Designing a nanobody against 7,8-dihydroneopterin aldolase

The target, 7,8-dihydroneopterin aldolase from unclassified Candidatus Melainabacteria: MSSIELKESTNHIEKPLNKKVKCTAINVHNIPCYCSIGIHSEEKKLGQKLFIDVHVDVASDKLTNSDDINDTFSYVDIYKTVQRIAQSKPHSLIETLAEDLALSFLQHSFVLKARVIVRKPHIPFPEFQGDVSVEVERTK

The starting nanobody, numbered sequentially along its chain: QVQLVESGGGLVQPGRSLRLSCAASGYSVSILNMAWYRQAPGKQRELVASITGDGDIKYADSVKGRFTISRDNGKNTVYLQMNSLKPEDTAVYYCNVIYLGYWGQGTQVTVSS

Computed backbone of the complex, before any changes:
Amino acid sequence: MSSIELKESTNHIEKPLNKKVKCTAINVHNIPCYCSIGIHSEEKKLGQKLFIDVHVDVASDKLTNSDDINDTFSYVDIYKTVQRIAQSKPHSLIETLAEDLALSFLQHSFVLKARVIVRKPHIPFPEFQGDVSVEVERTK
Amino acid sequence: QVQLVESGGGLVQPGRSLRLSCAASGYSVSILNMAWYRQAPGKQRELVASITGDGDIKYADSVKGRFTISRDNGKNTVYLQMNSLKPEDTAVYYCNVIYLGYWGQGTQVTVSS
């Protein structure tokens, strides 16, 4: 962790983000995720496919030197984060997964707001043909 | 919201050990980027150690080789094992979720003869 990151960590305690900061929205839609979701042991063992949308606002001044991929926050970081968090533990509820995802995105110095939608397209109720989704939006 | 409770501080003699605990609630420590900071009287708060959700660990130079940060996901707790304590380690120790501004109330560590 660099000396710059130490100062940024300390500043998060005392200062709200400046509303004059330019923001760039990064959106990734329909991320497929195969993960253990549900409250029943057999449901968890089988896993299921979810679809996840992520929308993050990133401070644009952190992107001004963005040609160096190692110094940026990108859609690749979003995809990787979704996969890591979804696999980090079993989740009983898609609400918990959505919350964990939003929190994880906010733990990047570049991210100001995260909105996460988790969609469960196949519900194991007889005759039910709909889906269920949860949306979480959180800011620093 | 994340709530953090530190414990394990106390008065100890130089050369002895303490283990601090930071119990988290609201979220699993497996996804939190956690750090220990300390603040001695009249001094600025300084980073001691950090552990990210994916397991990256860093230490301040002044504590390398003496302090160890670790995580127990089952107990939802982050630890700071402090060995070979010195009088200059005397401070209030705080745990924190990096970049999100969640802090514990702190636990006092005093190292004196």
């Amino acid at each position: 962790m660099s000396s710059i990151e130490l100062k940024e960590s300390t500043n998060h305690i005392e200062k709200p983000l400046n509303k004059k900061v330019k923001c760039t929205a990064i959106n990734v839609h329909n991320i497929p995720c195969y993960c253990s979701i549900g409250i029943h042991s057999e449901e968890k063992k089988l896993g299921q496919k979810l679809f996840i949308d992520v929308h993050v606002d990133v401070a644009s001044d952190k992107l001004t030197n963005s040609d160096d991929i190692n110094d940026t926050f990108s859609y690749v970081d979003i995809y990787k984060t979704v996969q890591r968090i979804a696999q980090s533990k079993p989740h009983s509820l898609i609400e918990t997964l959505a919350e964990d995802l939003a929190l994880s995105f906010l733990q990047h110095s570049f991210v100001l707001k995260a909105r996460v939608i988790v969609r469960k397209p196949h519900i194991p109720f007889p005759e039910f043909q709909g889906d269920v989704s949860v949306e979480v939006e959180r800011t620093k | 919201q994340v709530q953090l409770v530190e414990s394990g501080g106390g008065l100890v003699q130089p050369g002895r050990s303490l283990r601090l605990s930071c119990a988290a609630s609201g979220y699993s420590v497996s996804i939190l980027n956690m750090a220990w900071y300390r603040q001695a009287p009249g001094k600025q708060r300084e980073l001691v150690a950090s552990i990210t959700g994916d397991g990256d660990i860093k230490y301040a130079d002044s504590v390398k080789g003496r302090f160890t940060i670790s995580r127990d996901n089952g107990k939802n707790t982050v630890y700071l094992q402090m060995n070979s304590l010195k009088p200059e380690d005397t401070a209030v120790y705080y745990c924190n979720v990096i970049y999100l501004g969640y802090w514990g109330q702190g636990t006092q560590v005093t190292v004196s003869s």

The site centres on target helix residues I85, D100, L103, L106 and Q107, bordered by loop residues H108, S109 and K140. The nanobody meets it mainly through its CDR1 and CDR3 loops. All structures and binding effects here are computed, not measured, and may be mistaken. Each mutant is made from the current lead and compared with it. Substitutions are always in the binder.

1. Q: In CDR1, N33 rests against target Q107 and hydrogen-bonds to it through the backbone. In CDR3, L100 touches target L103, L106, Q107 and K140. Would you expect N33Q+L100I to destabilise the complex? A: Yes, it is predicted to be greatly destabilised. No reliable pose emerges. Both substitutions preserve chemical character, so length or branching may matter here, though neither is tested alone.

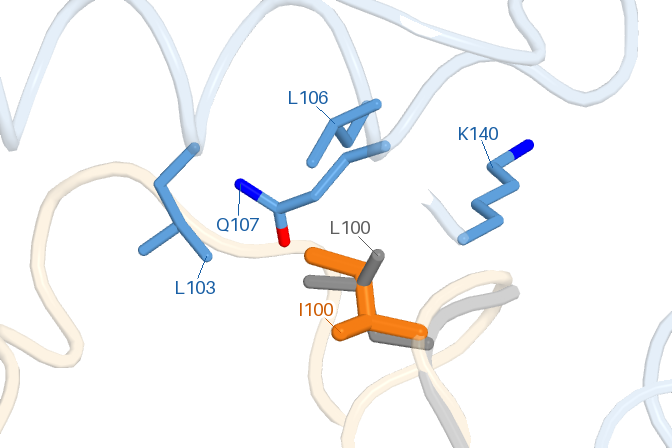
L100I overlaid on the lead's pose near target L103, L106, Q107 and K140, with the old side chain gray, the new one orange and target residues blue. Throughout, dashed lines are the polar contacts of just the one model drawn; the text goes by what most predictions agree on, which may be fewer bonds.

2. Q: L32 in CDR1 lies against target L103, and Y99 in CDR3 against target Q107, H108 and S109. Does L32D+Y99E improve complementarity? A: No, predicted binding worsens sharply, and the binder's placement becomes uncertain. Carboxylates are costly to shield from water and probably replace these nonpolar surfaces poorly.

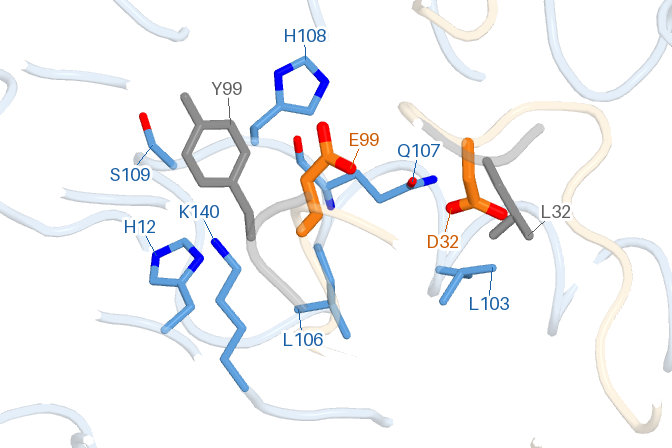
L32D+Y99E overlaid on the lead's pose near target L103, Q107, H108 and S109.

3. Q: I31 in CDR1 touches target I85, D100 and L103. Like N33, it forms a backbone hydrogen bond to target Q107, which V97 and I98 in CDR3 only graze. Is I31L+N33Q+V97T+I98N predicted to be the better binder? A: No, it is predicted far worse, with no dependable pose. Reshaping both residues that bond to target Q107 may displace their backbone, but the CDR3 substitutions could also contribute.

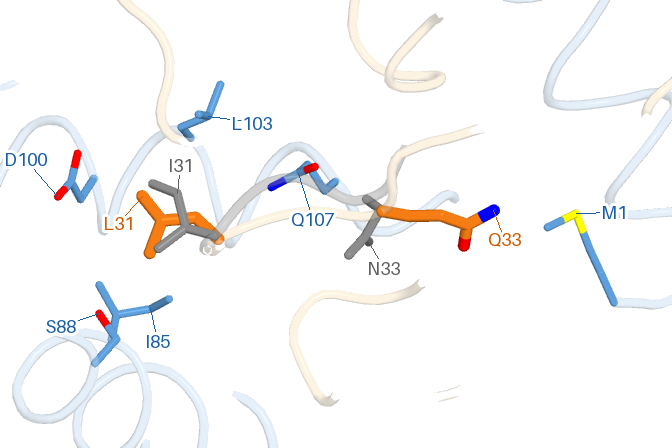
I31L and N33Q overlaid on the lead's pose near target I85, D100, L103 and Q107.

4. Q: V29 in CDR1 and T52 in CDR2 have no lasting target contact, while N33 and L100 both meet target Q107. True or false: V29F+N33R+T52W+L100N would outperform the current lead. A: False, it is expected to underperform. The model cannot place it confidently. Three larger side chains and the loss of a hydrophobic leucine offer several possible causes.

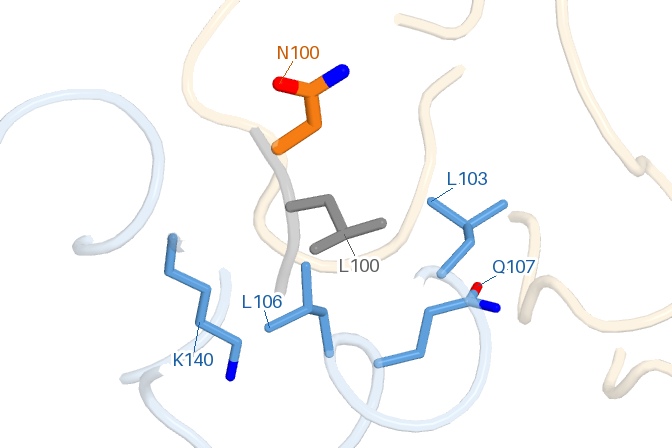
L100N overlaid on the lead's pose near target L103, L106, Q107 and K140.

5. Q: N33 bonds to target Q107, and I98 brushes it. What happens to binding with N33Y+I98N? A: Predicted binding gets weaker, and no clear pose forms. Position 33 may need a small side chain, although I98N could share responsibility.

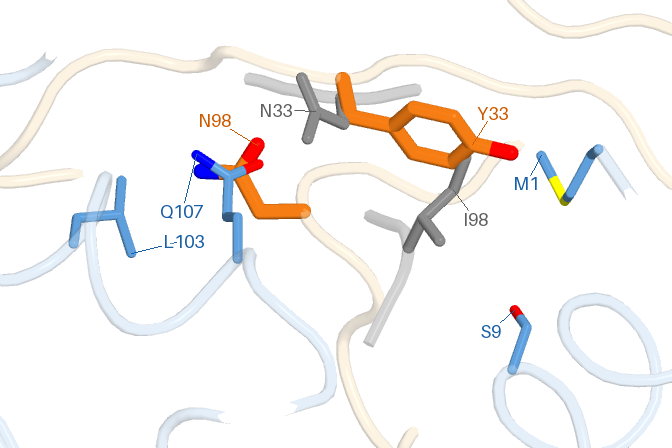
N33Y+I98N overlaid on the lead's pose near target L103 and Q107.

6. Q: N96, at the base of CDR3, makes no persistent target contact, whereas L100 sits among target L103, L106, Q107 and K140. Would you expect N96L+L100F to destabilise the complex? A: Yes, it is likely destabilised, and its pose is unresolved. A rigid ring may fit poorly where leucine sits, or N96L may disturb the loop.

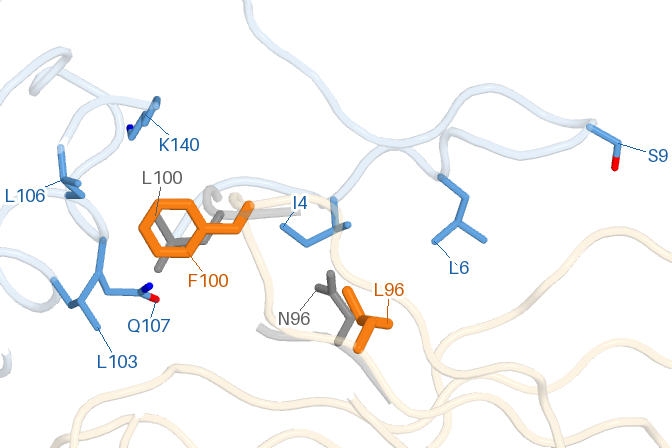
N96L+L100F with target L103, L106, Q107 and K140.

7. Q: Y99 covers target Q107, H108 and S109. Does Y99H improve complementarity? A: Yes, predicted binding improves, and this mutant becomes the current lead. H99 touches the same residues, so no added contact explains the gain. Its smaller, more polar ring may suit this polar edge of the site.

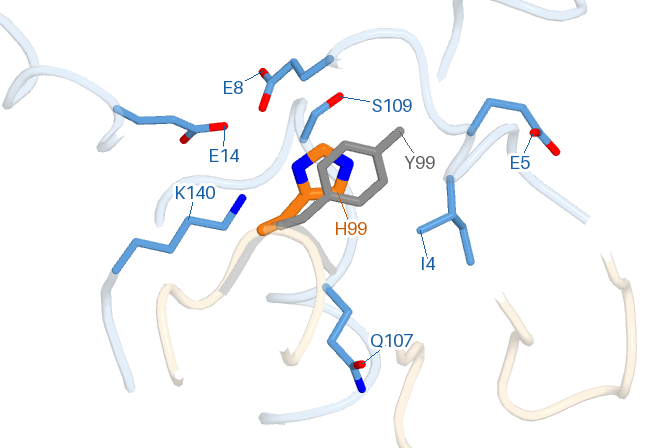
Y99H with target Q107, S109 and K140.

8. Q: In the current lead, I31 nestles against target I85 and D100, with its backbone bonded to target Q107. Is I31K predicted to be the better binder? A: No, it is predicted far worse and has no credible pose. This lone substitution shows that position 31 is sensitive. Lysine might have paired with target D100, but compact, branched hydrophobic packing seems to matter more.

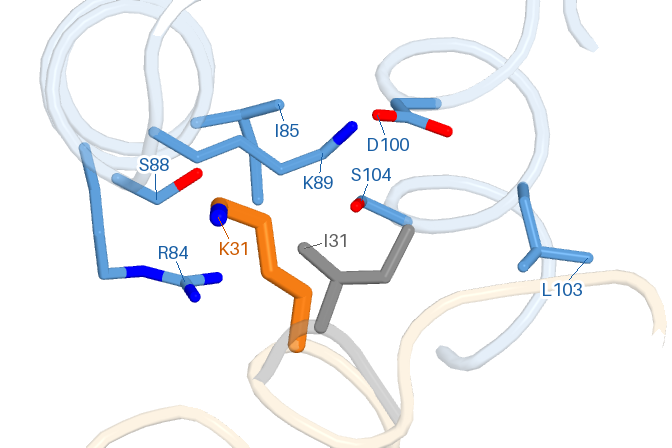
I31K overlaid on the lead's pose near target R84, I85, D100 and L103.

9. Q: I31 and N33 bond to target Q107, V97 grazes it, and G53 in CDR2 skims target R84. True or false: I31E+N33R+G53L+V97T would outperform the current lead. A: False, it is expected to underperform badly, with no settled pose. Charge at position 31 is again a suspect, especially an acid beside target D100, but the substitutions cannot be separated.

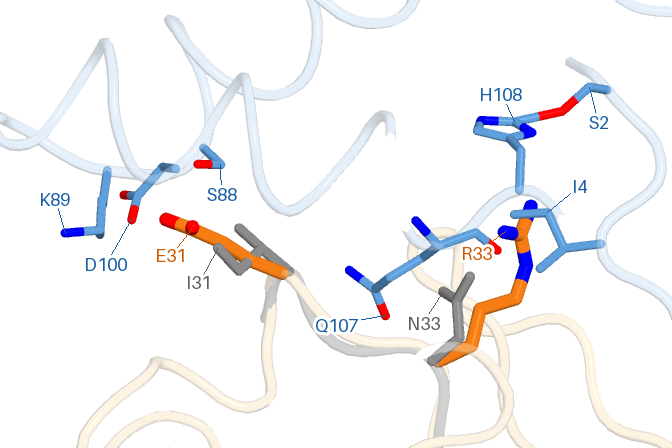
I31E and N33R overlaid on the lead's pose near target D100, Q107 and H108.

10. Q: L32 now makes only light contact with target L103 and Q107. What happens to binding with L32Y? A: Predicted binding is roughly unchanged, so L32 stays. Y32 hydrogen-bonds to target D100 and presses against it, L103 and Q107. The binder shifts: the I31 backbone bond moves from target Q107 to R84, the I98 backbone bonds to target Q107, and Y27 loses target E99. Gains and losses probably cancel.

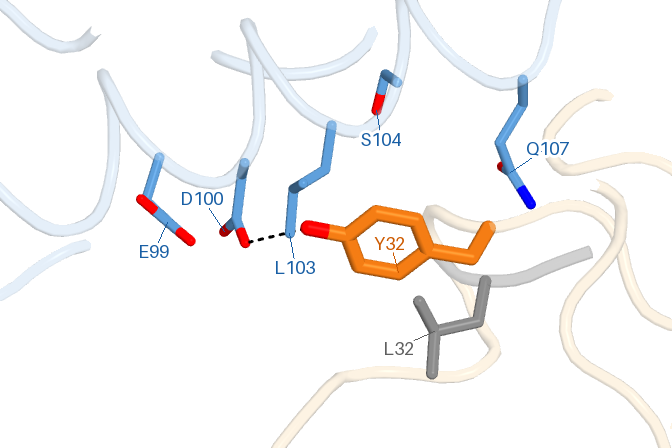
L32Y with target E99, D100, L103 and Q107.

11. Q: Y27 in CDR1 hydrogen-bonds to target E99 and touches target L103. I31 and N33 bond to target Q107, and L100 lies on target L103, L106 and Q107. Would you expect Y27K+I31Q+N33T+L100Y to destabilise the complex? A: Yes, the predicted loss is large, and no trustworthy pose remains. Altering so much of the contact surface at once probably spoils the fit.

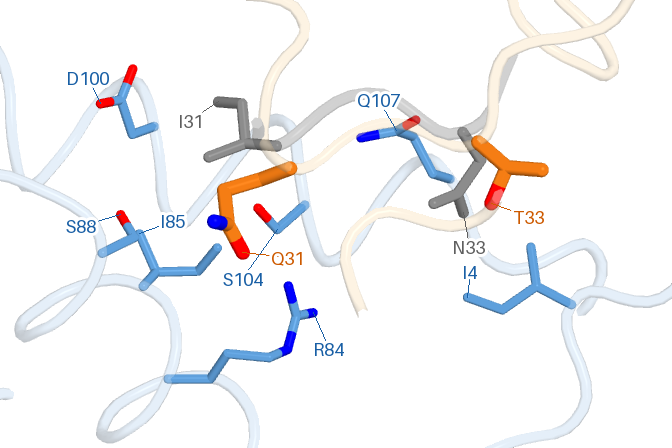
I31Q and N33T overlaid on the lead's pose near target I85, D100 and Q107.

12. Q: D54 in CDR2 rests against target R84, and I98 brushes target Q107. Does D54E+I98Q improve complementarity? A: Yes, modelled binding improves, and both substitutions enter the current lead. The pose shifts and E54 forms a salt bridge with target R84, while Q98 still only brushes target Q107. Glutamate's longer reach is a plausible reason, although it is not tested alone.

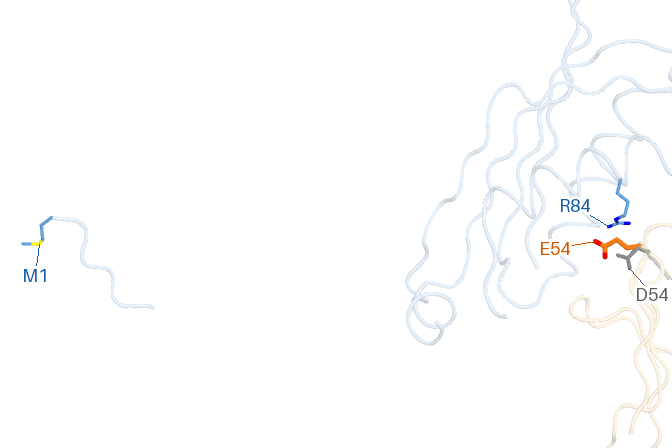
D54E with target R84.

13. Q: Neither N96 nor G101 in CDR3 keeps steady contact with the target. Is N96S+G101S predicted to be the better binder? A: No, it is predicted comparable and is not carried forward. The pose moves, but neither serine engages the target, which may be why little changes.

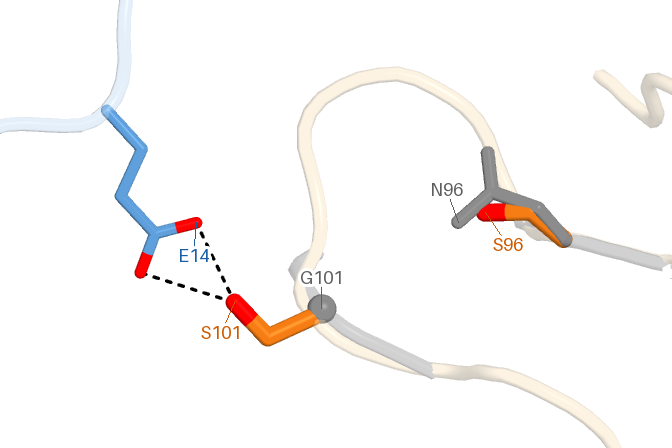
N96S+G101S with target E14, the old binder overlaid on the new pose.

14. Q: S30 in CDR1 skims target R84 and S88, while G101 has no regular partner. True or false: S30E+G101S would outperform the current lead. A: False, it is expected to underperform. E30 only grazes target R84, S88 and K89, and S101 grazes target E8. Target L103 gains packing from L32 but loses it from L100. These contacts do not clearly explain the decline, though nearby positive charges evidently do not guarantee a salt bridge.

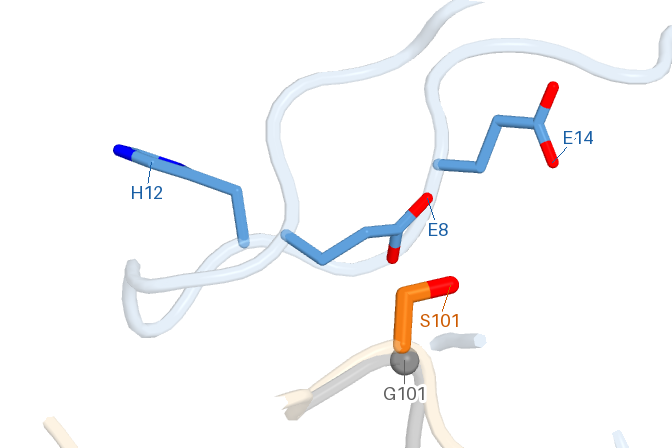
G101S with target E8, H12 and E14, the old binder overlaid on the new pose.

15. Q: Y27 bonds to target E99 and touches target L103, G53 skims target R84, and S28 and G101 lack stable contacts. What happens to binding with Y27A+S28A+G53Q+G101S? A: Predicted binding improves, and all four join the current lead. Q53 lies against target R84 and hydrogen-bonds to it and to target S104. A27 loses the bond to target E99 and just brushes L103, A28 grazes target K89, and S101 stays clear. L32 again replaces L100 against target L103. Glutamine's reach and polar amide offer a likely explanation, but its share is not isolated.

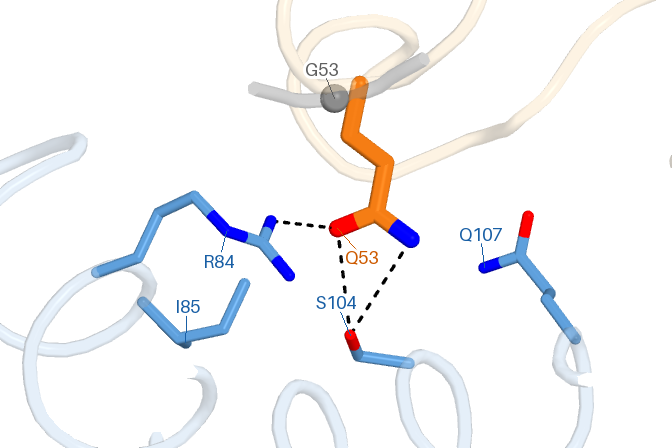
G53Q with target R84, I85, S104 and Q107.

16. Q: M34 in CDR1 has no sustained target contact, and Y102 in CDR3 grazes target L103. Would you expect M34I+Y102I to destabilise the complex? A: No, it is likely stabilised, and this mutant becomes the current lead. Neither isoleucine steadily touches the target, so contacts do not explain the gain. Better support for the loops is one possibility.

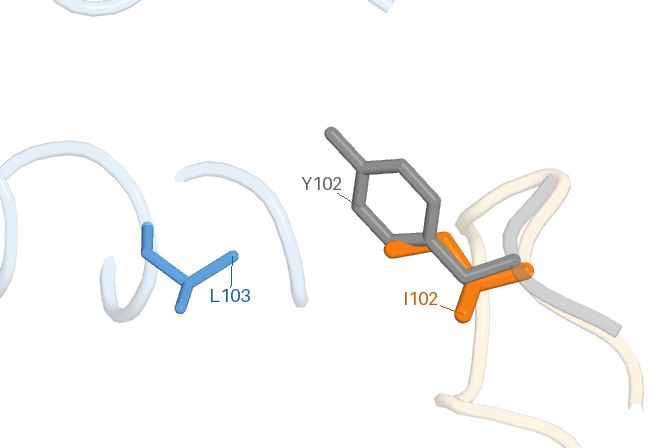
Y102I with target L103.

17. Q: L32 lies against target L103, and L100 against target L106, Q107 and K140. Does L32N+L100W improve complementarity? A: No, predicted binding worsens greatly, and no convincing pose is found. Asparagine gives up hydrophobic surface and tryptophan may be too bulky, so either could be responsible.

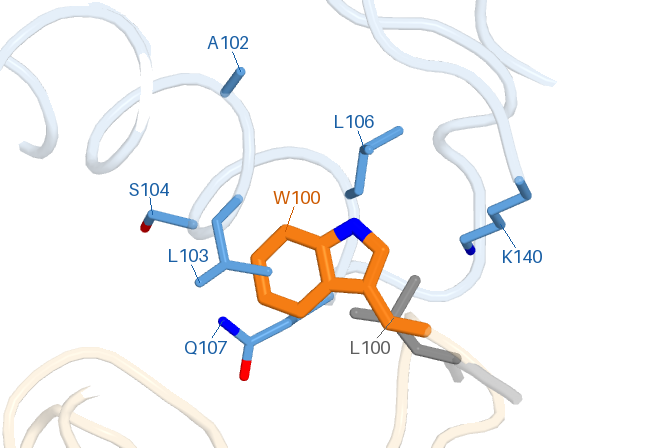
L100W overlaid on the lead's pose near target L103, L106, Q107 and K140.

The best design overall is mutant 16, which carries Y27A+S28A+M34I+G53Q+D54E+I98Q+Y99H+G101S+Y102I. It is predicted to bind far better than the starting nanobody, with moderate confidence in the modelled interface.

Its sequence: QVQLVESGGGLVQPGRSLRLSCAASGAAVSILNIAWYRQAPGKQRELVASITQEGDIKYADSVKGRFTISRDNGKNTVYLQMNSLKPEDTAVYYCNVQHLSIWGQGTQVTVSS

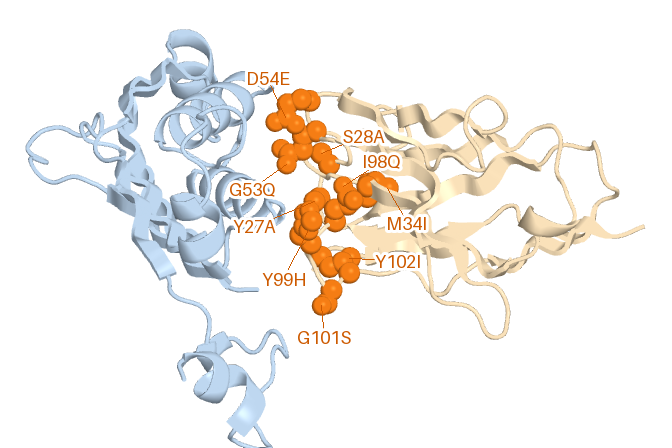
The final complex, with the target pale blue, the binder pale orange and side chains that differ from the start as orange spheres.

What does this target want from a binder? The predictions favor hydrophobic side chains along its helices: binder I31 against target I85 and D100, L32 against target L103, and L100 against target L106, Q107 and K140. Target Q107 is the hub, taking backbone hydrogen bonds from binder I31 and N33 and packing from N33, V97, H99 and L100.

At the edges, the predictions favor polar groups. Binder H99 beats tyrosine beside target H108 and S109. In CDR2, the favored designs reach target R84 and S104 with the amide of Q53 and pair target R84 with the acid of E54, though each arrives with other substitutions. The bond from binder Y27 to target E99 appears dispensable.

The predictions argue against lysine at binder position 31 and, less directly, against any replacement of I31, N33 or L100. Every mutant altering one of these fares worse, although only I31K is tested alone. Position 32 accepts tyrosine without predicted gain, while aspartate and asparagine there appear only in mutants expected to bind much more weakly.